# Substitutions in a nanobody against Gp206

Target, Gp206: MNKVTVLLERSPYRYVSVGILDNGYPDYRIQKFDEWTKRYKDMYLCDNAMQIDTAMEDFEYTKWLDPDPEVGAYRKWN

Starting nanobody (VHH): QVQLVESGGGLVQAGGSLRLSCAVSGRLSRYYAVGWFRQAPGKEREFVATISWSDGSTLYADSVKGRFTISRDTAKNMVFLQMNSLKIEDTALYYCAVTFAVPGESSIPPELAPYWGQGTQVTVSS

Predicted complex (target, then binder):
Amino acid sequence: MNKVTVLLERSPYRYVSVGILDNGYPDYRIQKFDEWTKRYKDMYLCDNAMQIDTAMEDFEYTKWLDPDPEVGAYRKWN
Amino acid sequence: QVQLVESGGGLVQAGGSLRLSCAVSGRLSRYYAVGWFRQAPGKEREFVATISWSDGSTLYADSVKGRFTISRDTAKNMVFLQMNSLKIEDTALYYCAVTFAVPGESSIPPELAPYWGQGTQVTVSS
């Protein structure tokens, strides 16, 4: 049940399915690699296949969903 | 939205052949795969075959390898399942489904697929 199926990896993000929701629909998520813990963490829980597919096709949409899109990408200044 | 309509099911003698068709309406992303699942009476839905929408790569369940061939016509937005050397145990309701392509996997769980057709019955008699 708890197996993570990776649909696409596009650093620092990965797009996954983690099983079935209580309402019977697939549980799609966008995860982001966390440099502090060295693990992927849930960033966004998708409502449906169209939402996760849109994010997979459009990296700007993925970044728009990310509350802190510059964390984990690269150091920005200094 | 994606909608799927299967056709081509029917009654066929063991050793015979049948071709299933699936018309897909709606846009298919390069990350999708289209395929077939089946459910025999009293059994759970099982993976049969998929074809990736990006490059046409195929994946087959072990039980159908060498007998079934999946193909697509991207201009008509159609997917086909050619079923040869049919066996009585191939009797099932066959569903067309849209799922995601999963690199490196040997099968696709039904739980991954968000869009399903209504199914077409295939009955293989002795």
């Amino acid at each position: 049940m708890n197996k993570v199926t990776v649909l696409l990896e596009r650093s620092p993000y990965r797009y996954v399915s983690v099983g079935i929701l209580d309402n019977g629909y697939p549980d799609y998520r966008i995860q982001k690699f966390d440099e502090w813990t060295k693990r992927y963490k849930d960033m966004y829980l998708c409502d449906n296949a169209m939402q996760i597919d849109t994010a997979m096709e459009d990296f700007e949409y993925t970044k728009w969903l990310d509350p802190d899109p510059e964390v984990g990408a690269y150091r920005k200044w200094n | 939205q994606v909608q799927l309509v299967e056709s081509g099911g029917g009654l066929v003698q063991a050793g015979g052949s049948l071709r299933l068709s699936c018309a897909v309406s709606g846009r298919l992303s390069r990350y999708y795969a289209v395929g077939w699942f089946r459910q025999a009476p009293g059994k759970e839905r099982e993976f049969v075959a998929t074809i990736s929408w990006s490059d046409g790569s195929t994946l087959y369940a072990d039980s159908v390898k060498g007998r079934f061939t999946i193909s697509r016509d991207t201009a008509k937005n159609m997917v086909f399942l050619q079923m040869n050397s049919l066996k009585i145990e191939d009797t099932a309701l066959y569903y067309c489904a849209v799922t995601f392509a999963v690199p490196g996997e040997s099968s696709i769980p039904p739980e991954l697929a968000p869009y399903w057709g209504q199914g077409t019955q295939v009955t293989v008699s002795s």

The site on Gp206 has a strand side, including T5, L7, L8, R10, S17, I20, P26 and Y28, and a helical side, including A49, I52, M56 and the acidic D53 and E57. The nanobody's CDR1 lies mainly against the acidic pair, while CDR3 spans both sides, with F100 between them.

All structures and binding effects here come from prediction, not measurement. Numbering runs sequentially along each chain, without an antibody scheme. Each step modifies the best design so far, the baseline, and is compared with it.

## Step 1: Y32N

If I had to sum up the prediction for Y32N in a word, it'd be neutral. The tyrosine in CDR1 rests against the target's D53, which the shorter asparagine only grazes. Nearby, the binder's S29 trades its hydrogen bond to E57 for simple packing, and F100 loses touch with A49 and I52. These shifts seem to cost little overall, and the baseline stays.

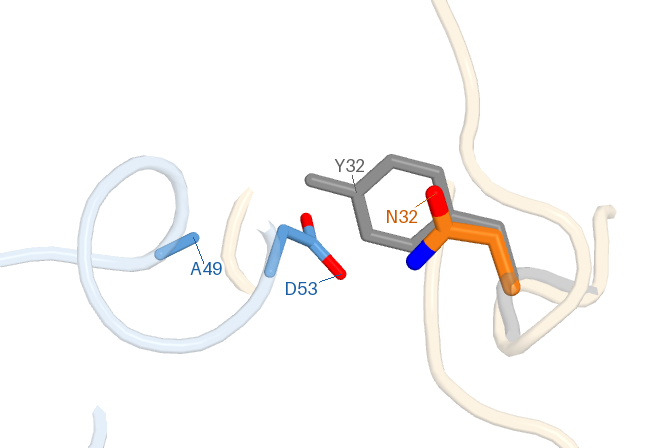
Y32N beside target A49 and D53, with the old side chain gray, the new one orange and target residues blue. Here and below, any dashes link polar atoms that lie close in one sampled model; the discussion ignores those that don't recur across predictions.

## Step 2: F100P + Y115H

The predicted grip of F100P + Y115H on the target loosens sharply. In the baseline's CDR3, F100 lies against Gp206's L7, Y28, A49, I52, D53 and M56, and Y115 against A49. The variant cannot be placed reliably. Proline removes the central aromatic ring and constrains the backbone, a plausible cause, though the histidine may contribute.

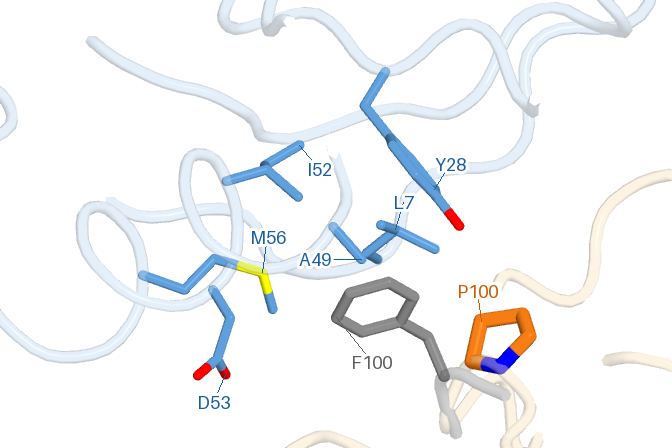
F100P, overlaid on the earlier design's pose, among target L7, Y28, A49, I52, D53 and M56.

## Step 3: S29K + L112I

S29K + L112I appears to impair predicted binding. In the baseline, S29 of CDR1 hydrogen-bonds to the target's D53 and E57, while L112 of CDR3 contacts L7 and makes a backbone hydrogen bond to Y28. Lysine might seem a natural partner for two acids, but no dependable pose emerges, and this pair alone cannot tell us which substitution is responsible.

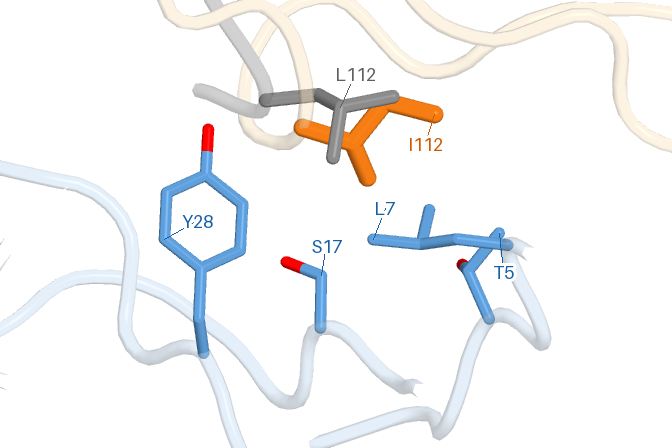
L112I with target T5, L7, S17 and Y28.

## Step 4: F100Y

In a word, the prediction for F100Y is worse, and by a wide margin. Tyrosine adds just a hydroxyl to the ring nestled among the target's L7, Y28, I52 and M56, yet the binder no longer settles into a convincing position. A polar group in greasy surroundings needs a partner, and it may fail to find one in this background.

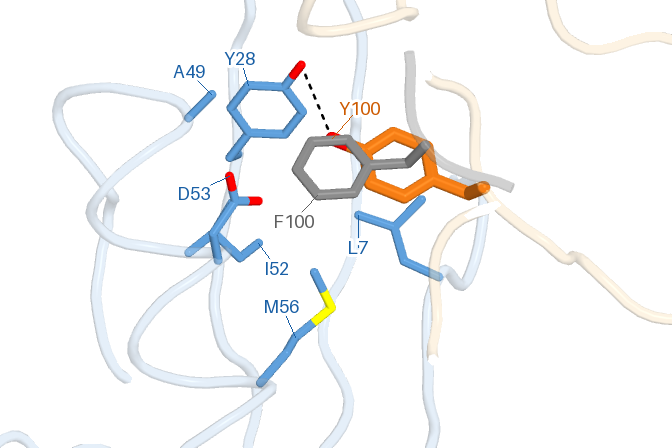
F100Y among target L7, Y28, A49, I52, D53 and M56.

## Step 5: L112I

With L112I alone, the modelled grip tightens. The backbone hydrogen bond to the target's Y28 survives, while the side chain moves from L7 to T5 and S17. Isoleucine branches closer to the backbone, which may fit these strands better. The binder's F100 gives up A49 and I52, and S29 gains packing against E57. L112I joins the baseline, and S29K becomes the likely culprit in step 3.

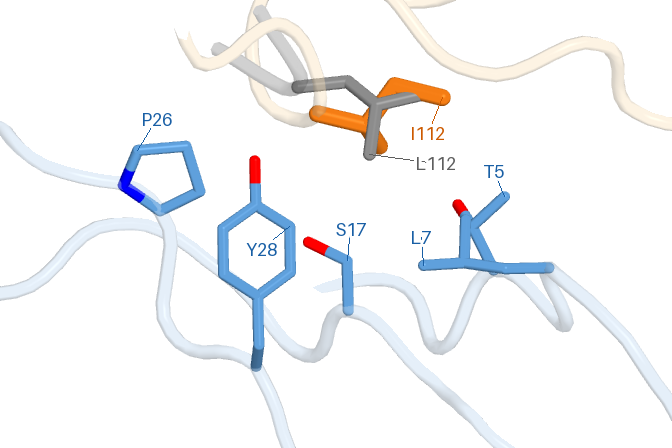
L112I with target T5, L7, S17, P26 and Y28.

## Step 6: P109W

P109W appears to weaken binding in the model. The CDR3 proline only brushes the target's T5, whereas tryptophan lies against K3, and the binder's E105 regains a salt bridge to that lysine. The added contacts don't explain the loss; perhaps proline's rigidity helps shape the loop. P109 stays.

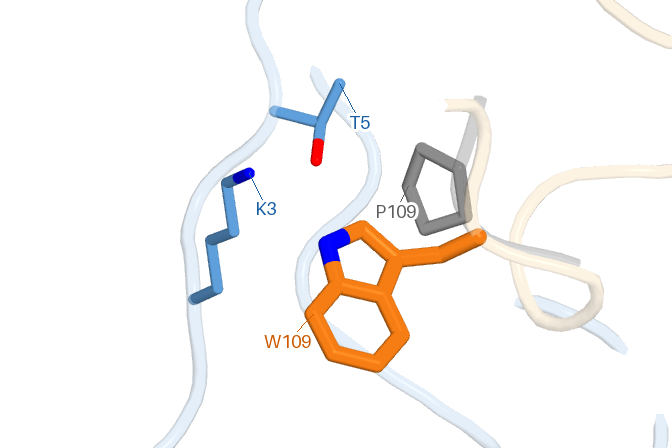
P109W near target K3 and T5.

## Step 7: F100Y + E105L

My one-word summary of the prediction for F100Y + E105L is better. Y100 keeps the ring's contacts with the target's L7, Y28 and M56, and adds packing and a hydrogen bond to D53. The binder's Y32 also bonds to D53, while S29 loses its bond there and its packing on E57. Position 105 in CDR3 stays peripheral: glutamate skims K3, and leucine skims T5.

Both substitutions enter the baseline. The hydrogen bond is an attractive explanation, but F100Y scores no such success in step 4, so any benefit presumably depends on I112, L105 or both.

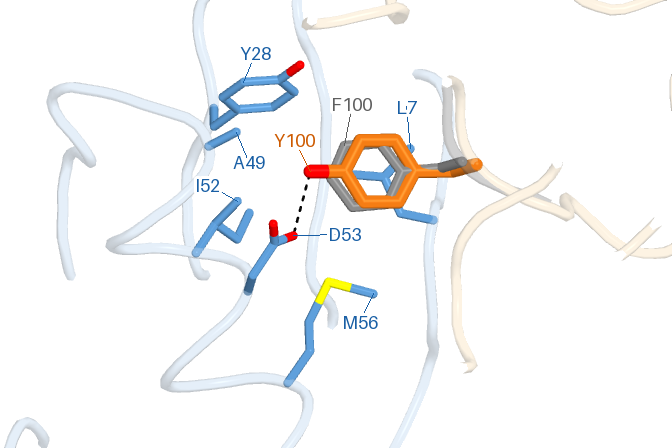
F100Y with target L7, Y28, A49, I52, D53 and M56.

## Step 8: Y100K + A113L

The computed grip of Y100K + A113L loosens greatly, and no trustworthy pose remains. Lysine could in principle pair with the target's D53, but it replaces a ring covering L7, Y28 and M56 with a flexible, charged chain. Leucine adds bulk in CDR3, where A113 just reaches the target's P26 and Y28. Either could be damaging.

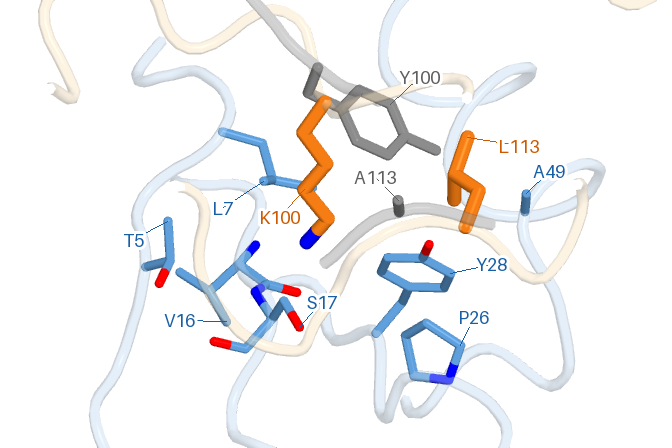
Y100K + A113L, overlaid on the earlier design's pose, with target residues including L7, P26, Y28 and A49.

## Step 9: Y32N

On the current baseline, Y32N appears to have little effect on predicted binding. Y32 now both packs against and hydrogen-bonds to the target's D53, and asparagine keeps only a faint contact. The binder's S29 loses its bond to E57 and V102 leaves T5, but R30 gains a backbone hydrogen bond to E57 and P114 meets Y28. These trades may offset one another. Y32 is retained.

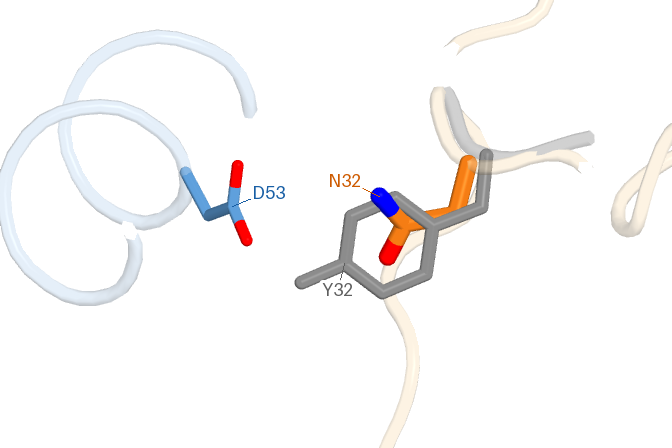
Y32N beside target D53.

## Step 10: Y100V + V102S

Summed up, the prediction for Y100V + V102S is much worse. Valine lacks the reach and hydroxyl with which Y100 engages the target's L7, Y28, M56 and D53, and serine replaces the nonpolar group that V102 sets against T5 and L7. The variant has no reliable placement. I suspect lost hydrophobic cover around L7, though the two effects cannot be separated.

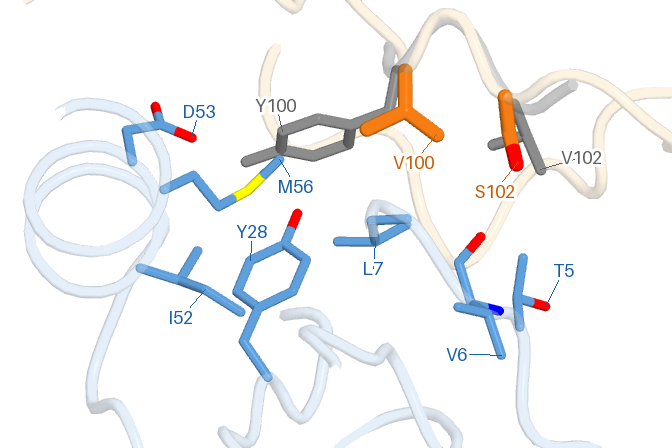
Y100V + V102S, overlaid on the earlier design's pose, with target residues including T5, L7, Y28, D53 and M56.

## Step 11: R27K

With R27K, the predicted grip neither tightens nor loosens. The CDR1 arginine forms a salt bridge with the target's E57, while lysine holds no lasting contact. Either the bridge contributes little or a nearby positive charge is enough. The baseline keeps R27.

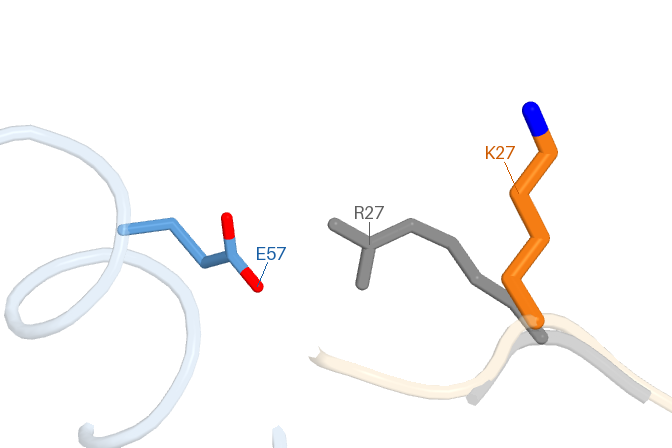
R27K near target E57.

## Step 12: I112L

I112L appears to impair modelled binding severely. Isoleucine sits against the target's T5 and S17, with its backbone bonded to Y28; restoring leucine leaves no credible pose. As in step 4, Y100 paired with L112 fares badly, this time despite L105. I infer that the tyrosine needs I112, perhaps to seat CDR3 so that the hydroxyl reaches D53.

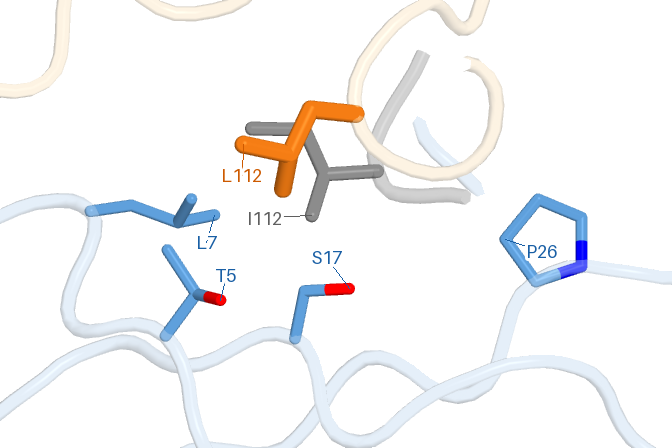
I112L with target T5, L7, S17 and P26.

## Step 13: Y31F

For Y31F, the word for the prediction is neutral. Phenylalanine preserves this CDR1 ring's packing against the target's L8, M56 and E57, but loses the hydrogen bonds to R10 and the backbone of M56. The hydroxyl seems dispensable, perhaps because its bonds merely replace those it would make with water. Y31 remains.

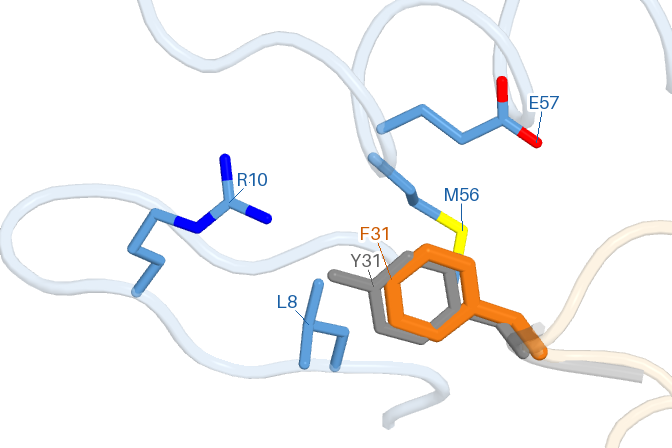
Y31F with target L8, R10, M56 and E57.

## Step 14: R27Q + A101I

The expected grip of R27Q + A101I loosens. Glutamine gives up the salt bridge to the target's E57, and isoleucine in CDR3 hardly reaches L7, just like the alanine it replaces. Since R27K loses the same bridge harmlessly, I would look to the missing charge or to crowding within CDR3, without being able to choose between them.

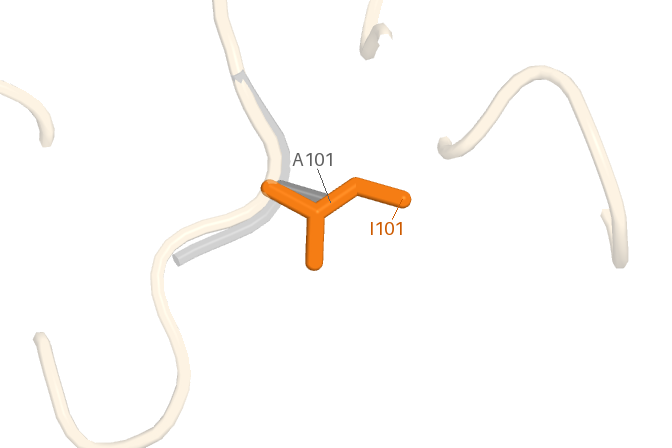
A101I, with no target residue close enough to be drawn.

## Step 15: A113F

A113F appears to damage predicted binding badly. The alanine makes only glancing contact with the target's P26 and Y28, and with phenylalanine the complex cannot be modelled convincingly. A light contact need not mean spare room: the ring may disturb the loop right beside I112. That would also fit step 8, which includes A113L.

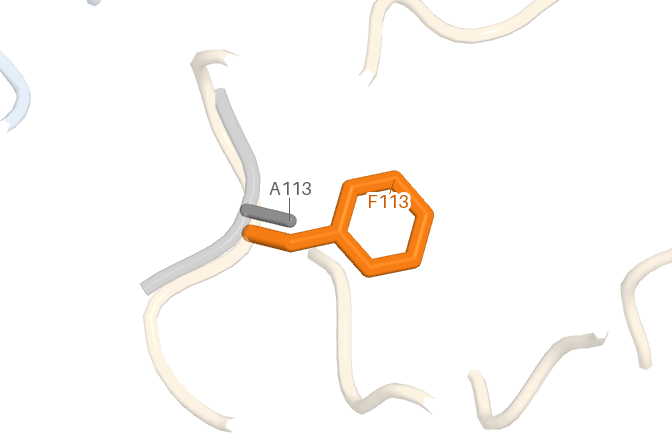
A113F, with no target residue near enough to be shown.

## Step 16: R27G + Y115V

Put briefly, the prediction for R27G + Y115V is far worse. Glycine removes the side chain that pairs with the target's E57 and makes CDR1 more flexible, while valine replaces the ring resting on A49. No well-defined pose results. Both variants that alter Y115 fare badly, but each carries another substitution, so its importance remains uncertain.

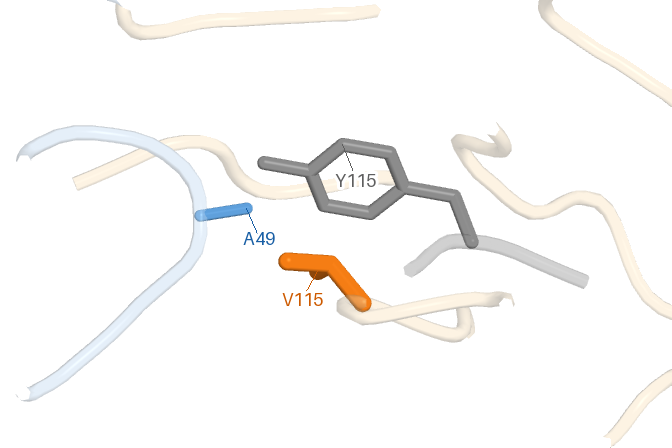
Y115V beside target A49.

## Step 17: S29A

The modelled grip of S29A loosens markedly. Serine hydrogen-bonds to the target's E57, whereas alanine makes only slight contact, and the binder's Y115 also comes away from A49. That bond disappears harmlessly in both Y32N variants, so it cannot be the whole explanation. A small polar side chain here may also support the shape of CDR1.

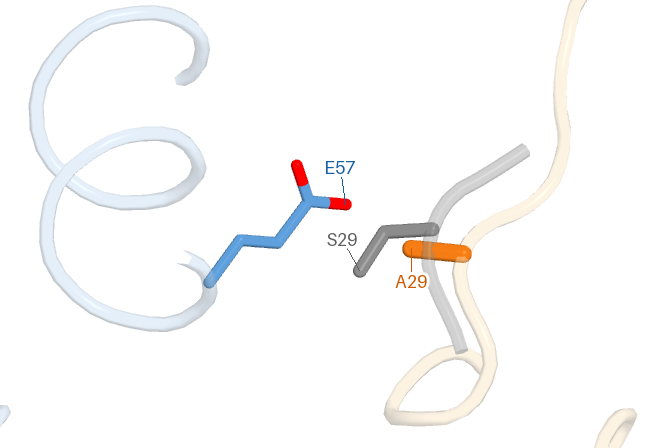
S29A beside target E57.

## The resulting design

The best design is the baseline from step 7, carrying F100Y + E105L + L112I. It is predicted to bind far better than the starting nanobody, although the modelled interface is only moderately certain.

Final sequence: QVQLVESGGGLVQAGGSLRLSCAVSGRLSRYYAVGWFRQAPGKEREFVATISWSDGSTLYADSVKGRFTISRDTAKNMVFLQMNSLKIEDTALYYCAVTYAVPGLSSIPPEIAPYWGQGTQVTVSS

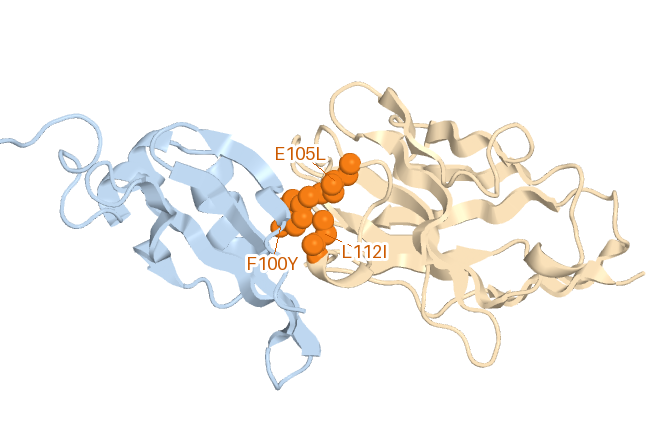
The whole final complex, with Gp206 pale blue, the nanobody pale orange and the side chains that differ from the start as orange spheres.

## What Gp206 wants from a binder

The predictions favor an aromatic ring at binder position 100, covering the target's L7, Y28 and M56, together with isoleucine at 112, set against T5 and S17 and backbone-bonded to Y28. The best design uses tyrosine at 100 to reach D53, but that choice fares badly alongside L112. Nonpolar V102 on the strands and Y115 on A49 complete the packing. Neither is tested alone, nor is L105.

In CDR1, the predictions favor serine at 29, facing the target's E57. Either tyrosine or phenylalanine serves at 31, against L8 and M56, while 32 tolerates asparagine and 27 accepts arginine or lysine.

The models argue against bulk at 113, tryptophan in place of P109, and alanine or probably lysine at 29. Every variant lacking an aromatic ring at 100 or a positive charge at 27 is also predicted to bind less well, though each carries a second substitution that may share the blame.